Q: The target is an anti-sigma factor antagonist from Actinomycetes, with this sequence: MEVSVTSRRSGDRTVVHVVGEIDVYTAPALREELAAQQEGAPVHLVVDLTEVPFMDSTGLGVLVGALKRARTTGGDLRLVIDQEKVLKVFRITALTQVFQIHATLDEALAAEQAVAADED

The starting design is a minibinder of 70 residues: SEEIKQALQKMIIATLEEVIRIAKEKGDATLLELGEYLRNIVESPEFGKMTEKDLRLALTIAKELLKEVQ

Modelled complex:
Amino acid sequence: MEVSVTSRRSGDRTVVHVVGEIDVYTAPALREELAAQQEGAPVHLVVDLTEVPFMDSTGLGVLVGALKRARTTGGDLRLVIDQEKVLKVFRITALTQVFQIHATLDEALAAEQAVAADED
Amino acid sequence: SEEIKQALQKMIIATLEEVIRIAKEKGDATLLELGEYLRNIVESPEFGKMTEKDLRLALTIAKELLKEVQ
Repeated sequence: MEVSVTSRRSGDRTVVHVVGEIDVYTAPALREELAAQQEGAPVHLVVDLTEVPFMDSTGLGVLVGALKRARTTGGDLRLVIDQEKVLKVFRITALTQVFQIHATLDEALAAEQAVAADED
Repeated sequence: SEEIKQALQKMIIATLEEVIRIAKEKGDATLLELGEYLRNIVESPEFGKMTEKDLRLALTIAKELLKEVQ
């Protein structure tokens, strides 16, 4: 039941670093931190999940909520996932086509900023 | 079995149709996109490659999307 969720600035991005398993008991801590970071002004989030050895569907729900807030507010959301158990959750459902997923934090920070898709 | 997989497919599609309906009513473009993507996968030839375990995960995810859209 141990999860650590910490946030820091890195340039114009906010990195949310998660350590531990994400399930129904720990997902609320992640949900609260992401919502807090996305409160008010648009933010460019990178959620680092490389130290998350397991994530179930409740974790996915948290990330979907964060994606929804990012798109609504004009921010963006990038994920860093390198563990196959966690990546499988996204691959089976083709969510790799919806979420911007990078294998390393350096790649996520270096990538060109995604323009909010709702611009017209 | 194939019967179980087809039952799971029907349950997933029914759940996702509800997600899509509510997302349209609420103007939730993100959940509409997610619901349509998952439905397309389950209705596509990829369904034949999915195991019963994969389909149970997809159903769980569809139910989670339903919670998020409400």

What is the site like?

A: It is mostly helical. The target offers a hydrophobic surface that includes V64, V89, I92, L95 and V98, along with polar S57, T93 and Q97 and positively charged R31, K68 and R71. All structures and outcomes here are computed predictions, not measurements.

Q: Each mutant is compared with the template, meaning the best design so far. What does L57F do in the binder's fourth helix?

A: It is predicted to make little difference, so the start remains the template. Neither version settles into a reliable pose, leaving no contacts to interpret.

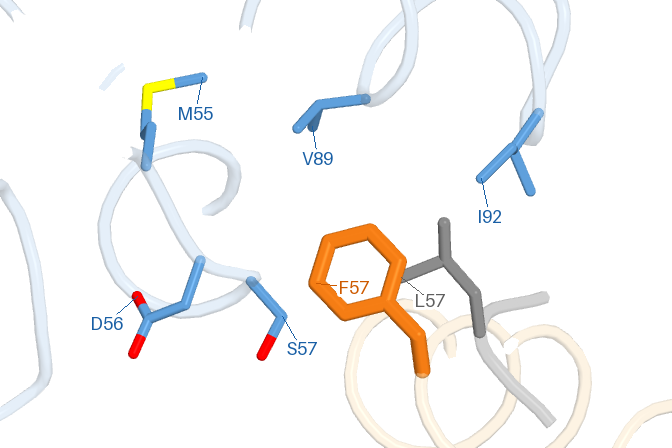
L57F, with the old side chain in gray, the new one in orange, and target M55, D56, S57, V89 and I92 in blue. Only one of the repeated predictions is pictured each time, with dashes for its possible hydrogen bonds; the text counts only contacts that most of the models share.

Q: And T30I, in the second helix?

A: It probably comes out behind in the prediction and is not kept. The swap removes a hydroxyl and adds hydrophobic bulk, but with the pose still uncertain, the cause is unclear.

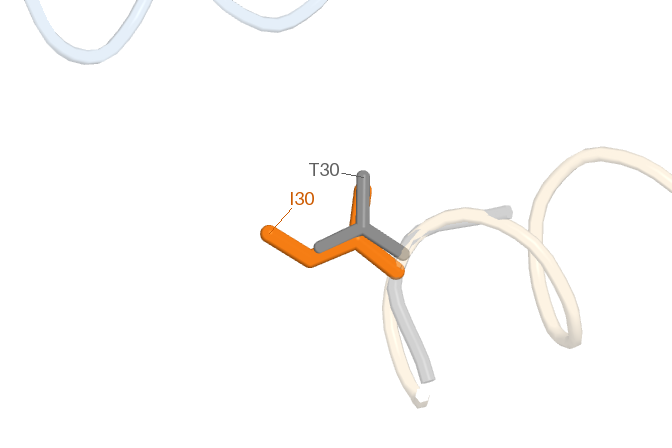
T30I, with the old binder laid onto the new pose and no target residue near enough to draw.

Q: What about T60D, in the fourth helix?

A: The modelled interface improves greatly, and this mutant becomes the template. The binder now has a well-defined placement, yet the aspartate only grazes target S57, which hardly explains so large a gain.

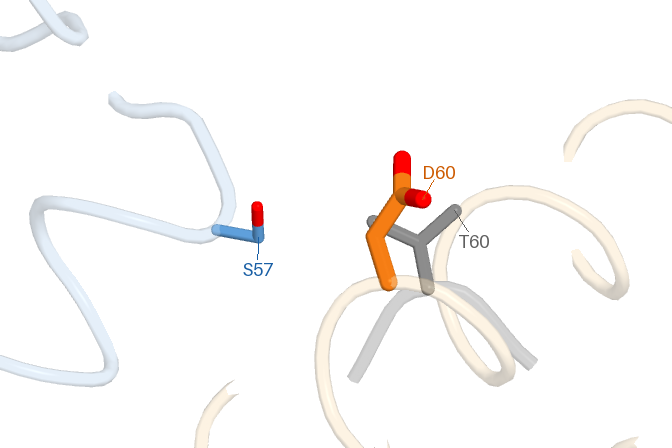
T60D beside target S57.

Q: Further along that helix, how does L65V fare?

A: It is predicted to weaken binding sharply, so leucine stays. Both side chains rest against target V64, but other contacts shift. Binder Y37 gains a hydrogen bond to target Q97, while binder T30 loses target L67 and R71, and binder L31 loses target V64. Valine is shorter and less suited to a helix, which may alter how both helices sit.

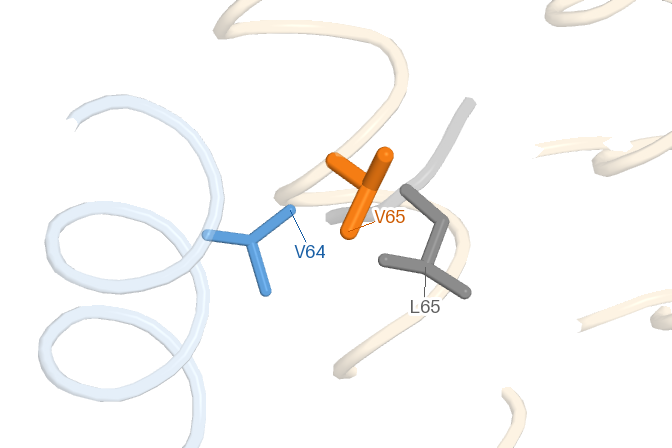
L65V beside target V64.

Q: What happens with L34Q, in the second helix?

A: This swap is predicted to be very damaging and is dropped. Glutamine lies against target V64 and V98 just as leucine does, so the likely cost is burying a polar amide on a hydrophobic patch. Elsewhere, binder L57 reaches target T93 and binder L31 loses target V64.

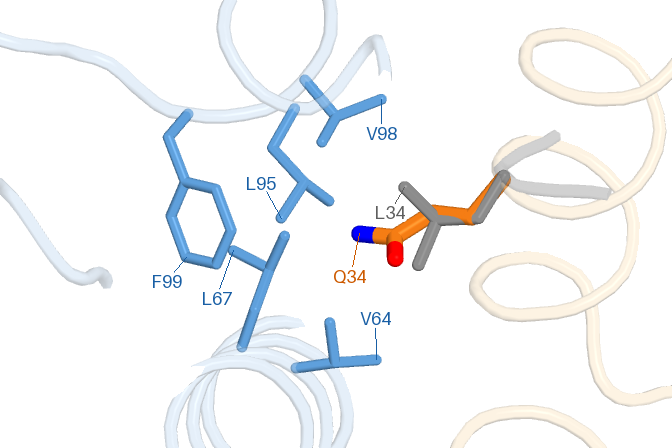
L34Q among target V64, L67, L95, V98 and F99.

Q: And L34V, at the same position?

A: Valine comes out ahead in the prediction and joins the template. It contacts target L95 and V98, where leucine meets V64 and V98. The gain comes despite a lost hydrogen bond between binder T30 and target R71, suggesting that a compact hydrophobic side chain fits this patch better.

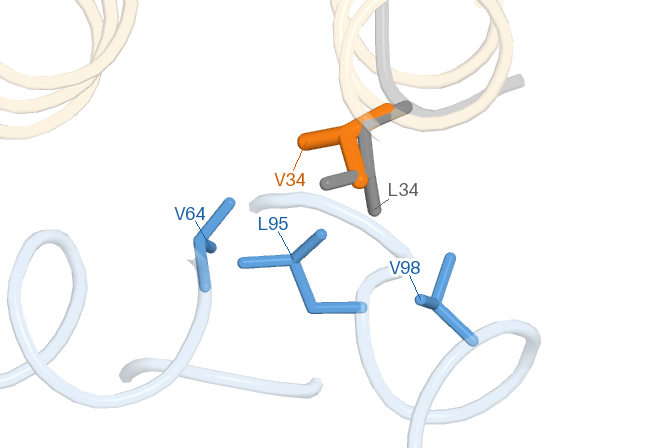
L34V with target V64, L95 and V98.

Q: What does L31W do, a turn earlier?

A: The modelled interface deteriorates, and the template is unchanged. Leucine touches target V64 and K68, while tryptophan keeps only V64. Some contacts form elsewhere, but binder L57 and L65 lose target V89 and V64 respectively. The bulky ring may push the fourth helix out of place.

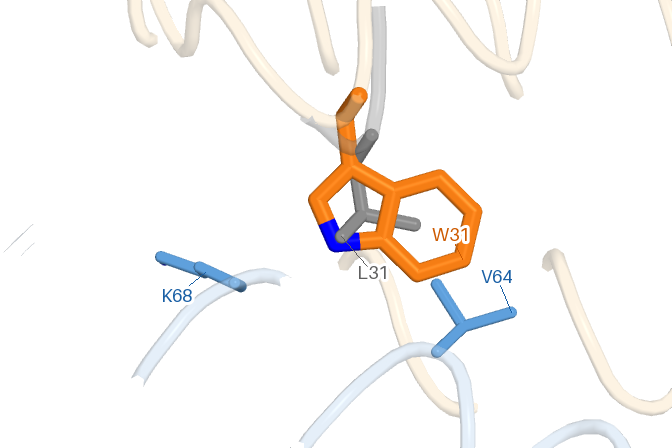
L31W with target V64 and K68.

Q: How about E64H, in the fourth helix?

A: It is predicted to weaken binding, so glutamate stays. Glutamate lies against target S57 and T58, whereas histidine reaches only S57. Among other shifts, binder E68 loses its salt bridge to target R31, so part of the cost may be indirect.

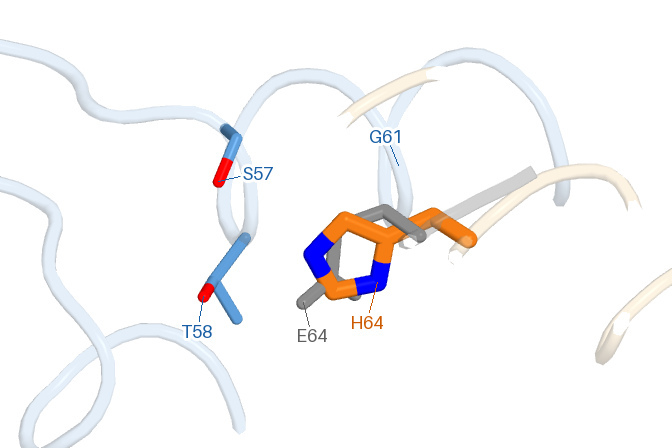
E64H near target S57, T58 and G61.

Q: Back in the second helix, what about L31M?

A: It is predicted to be tolerated, with no gain to carry forward. Methionine keeps target V64 and loses K68, as tryptophan does, which suggests that losing K68 is not what harms the tryptophan mutant.

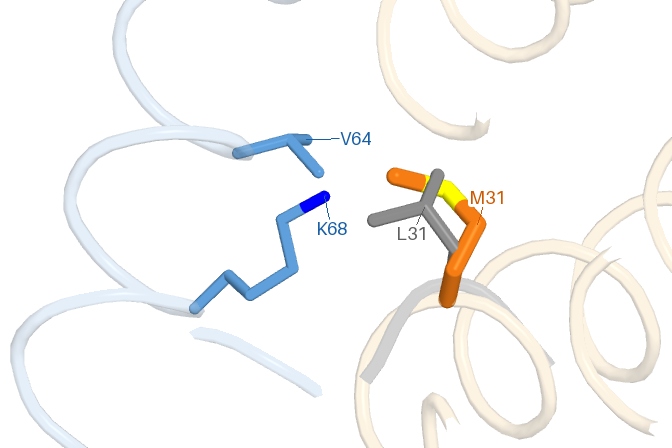
L31M with target V64 and K68.

Q: What follows from D54A, in the fourth helix?

A: The mutant falls far behind in the prediction and is set aside. Both residues touch target I92 and no other contact changes, so the contacts do not explain it. The aspartate might matter through its charge or by supporting the binder's own fold.

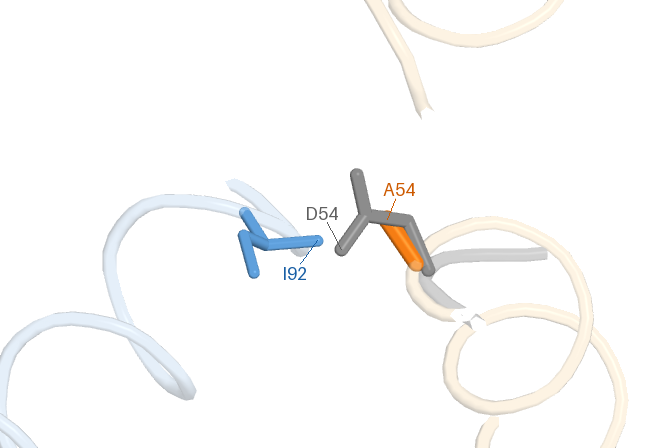
D54A beside target I92.

Q: And E68R, near the end of that helix?

A: Predicted binding is much weaker, so glutamate is retained. It forms a salt bridge with target R31, touches target G61 and has a backbone hydrogen bond with target K68. Arginine keeps only G61, adding a hydrogen bond to its backbone. Reversing the charge probably turns attraction to target R31 into repulsion.

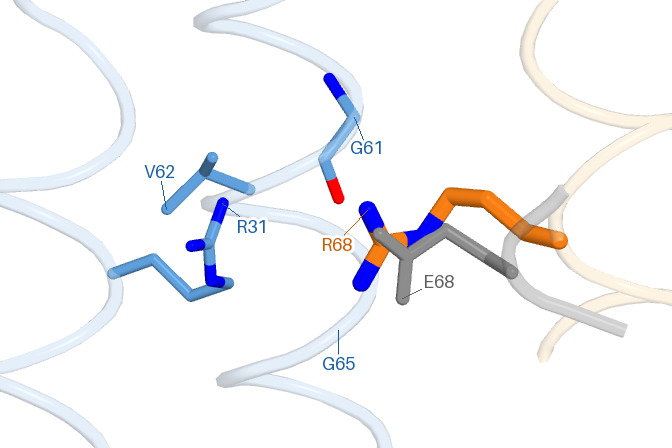
E68R with target R31, G61, V62 and G65.

Q: How does L57H fare, in the same helix?

A: It is predicted to be highly damaging, and leucine stays. Leucine sits against target V89, while histidine only brushes target S57 and V89. The more polar ring seems a poor substitute for that hydrophobic contact.

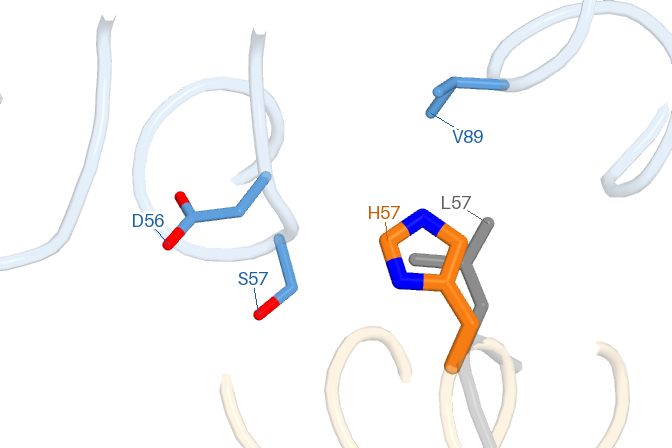
L57H near target D56, S57 and V89.

Q: What about E33S, in the second helix?

A: It comes out behind in the prediction and is not kept. Glutamate makes a salt bridge with target R71, but the short, neutral serine finds no lasting partner. Losing that charge pair is the likely cause.

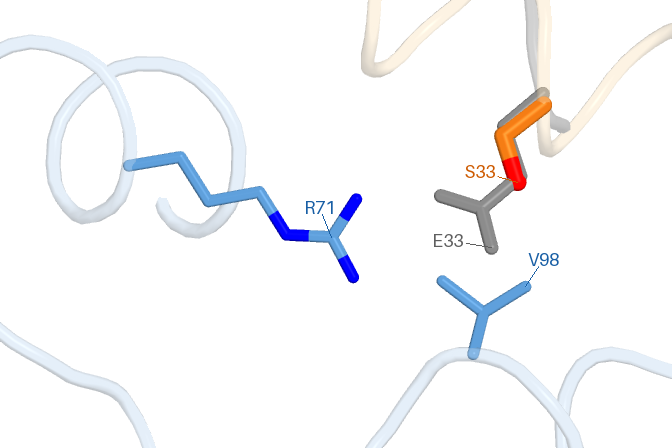
E33S with target R71 and V98.

Q: A turn further on, what does Y37K do?

A: It is predicted to be advantageous and enters the template. Tyrosine contacts target Q97 and V98, while lysine keeps only Q97, and binder L57 gains target T93. No new salt bridge appears, so the benefit may come from a flexible chain letting the binder settle better than the ring does.

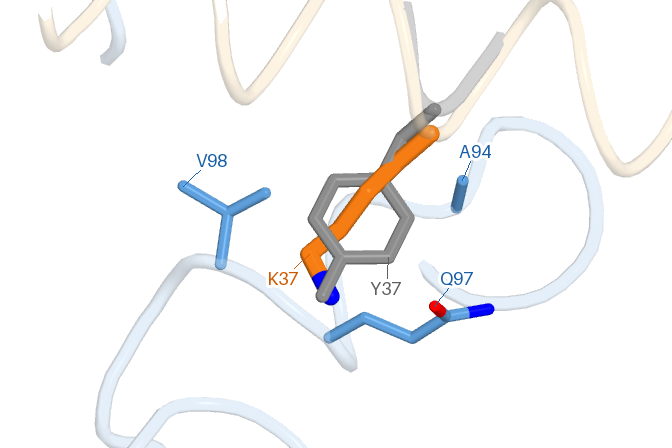
Y37K with target A94, Q97 and V98.

Q: And I61A, in the fourth helix?

A: This swap is predicted to strengthen binding and is carried forward. Isoleucine touches target L60 and T93, and alanine only T93. A small side chain may let the helix lie more comfortably on the target, and alanine also favors helical structure.

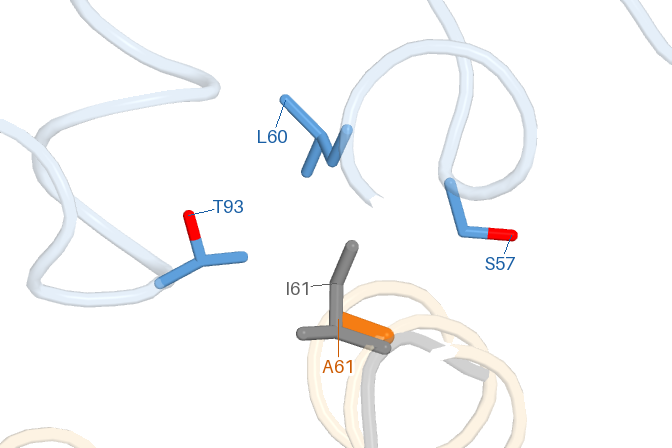
I61A with target S57, L60 and T93.

Q: What happens with L31G, in the second helix?

A: The prediction is about level, so the template keeps leucine. Glycine gives up the contacts with target V64 and K68, and binder L65 also loses target V64. The leucine apparently contributes little overall, despite sitting at the interface.

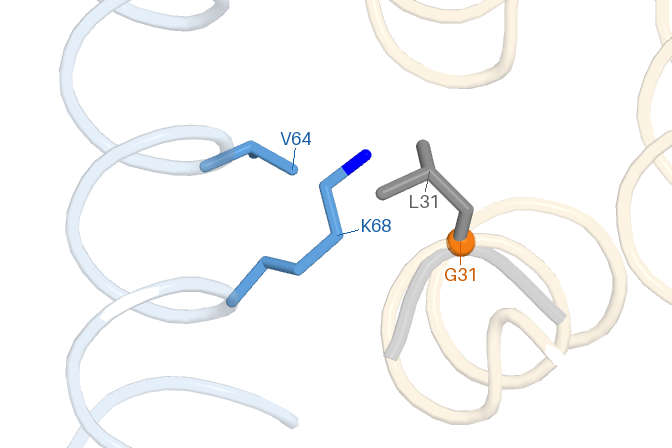
L31G with target V64 and K68.

Q: And D60G, in the fourth helix?

A: It is predicted to be tolerated, without advantage, and aspartate stays. Both residues only skim target S57. Since glycine serves about as well here, the earlier gain from T60D may owe more to removing threonine than to adding a charge.

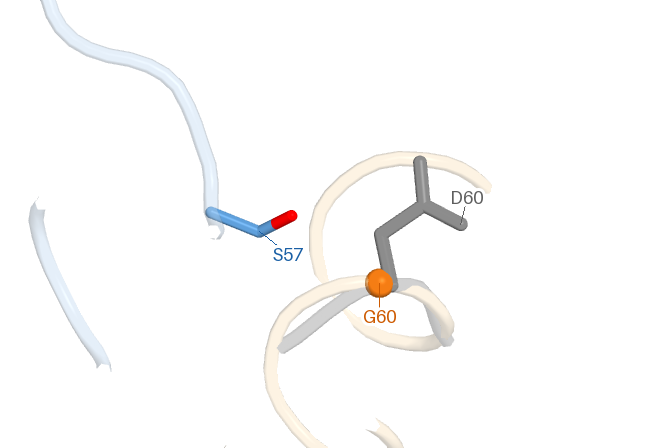
D60G beside target S57.

Q: Which design is best overall?

A: The template carrying L34V, Y37K, T60D and I61A comes out far ahead of the start in the prediction, with a confidently modelled interface. Its sequence is: SEEIKQALQKMIIATLEEVIRIAKEKGDATLLEVGEKLRNIVESPEFGKMTEKDLRLALDAAKELLKEVQ

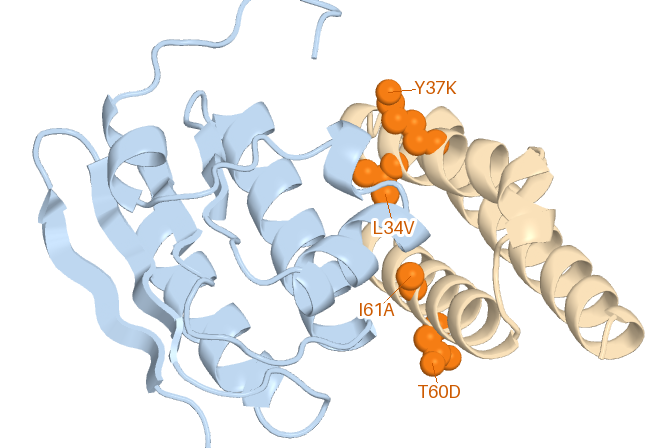
The whole final complex, with the target in pale blue, the binder in pale orange, and side chains that differ from the start as orange spheres.

Q: What does this target want from a binder?

A: The predictions favor two helices presenting modestly sized nonpolar side chains, flanked by acidic ones. In the middle, binder V34 meets target V64, L95 and V98, binder L57 meets target V89, I92 and T93, and binder L65 meets target V64. Around them, binder E33 and E68 pair with target R71 and R31. Binder E64 and D54 are also worth keeping, although the role of D54 is unexplained.

More bulk is not reliably better. On the binder, the predictions prefer valine to leucine at 34, lysine to tyrosine at 37 and alanine to isoleucine at 61, but leucine to valine at 65. Position 60 accepts aspartate or glycine, and position 31 accepts leucine, methionine or glycine. The choices to avoid are threonine at 60, tryptophan at 31, polar replacements such as glutamine at 34 or histidine at 57, and removing or reversing the negative charges that face the target's arginines.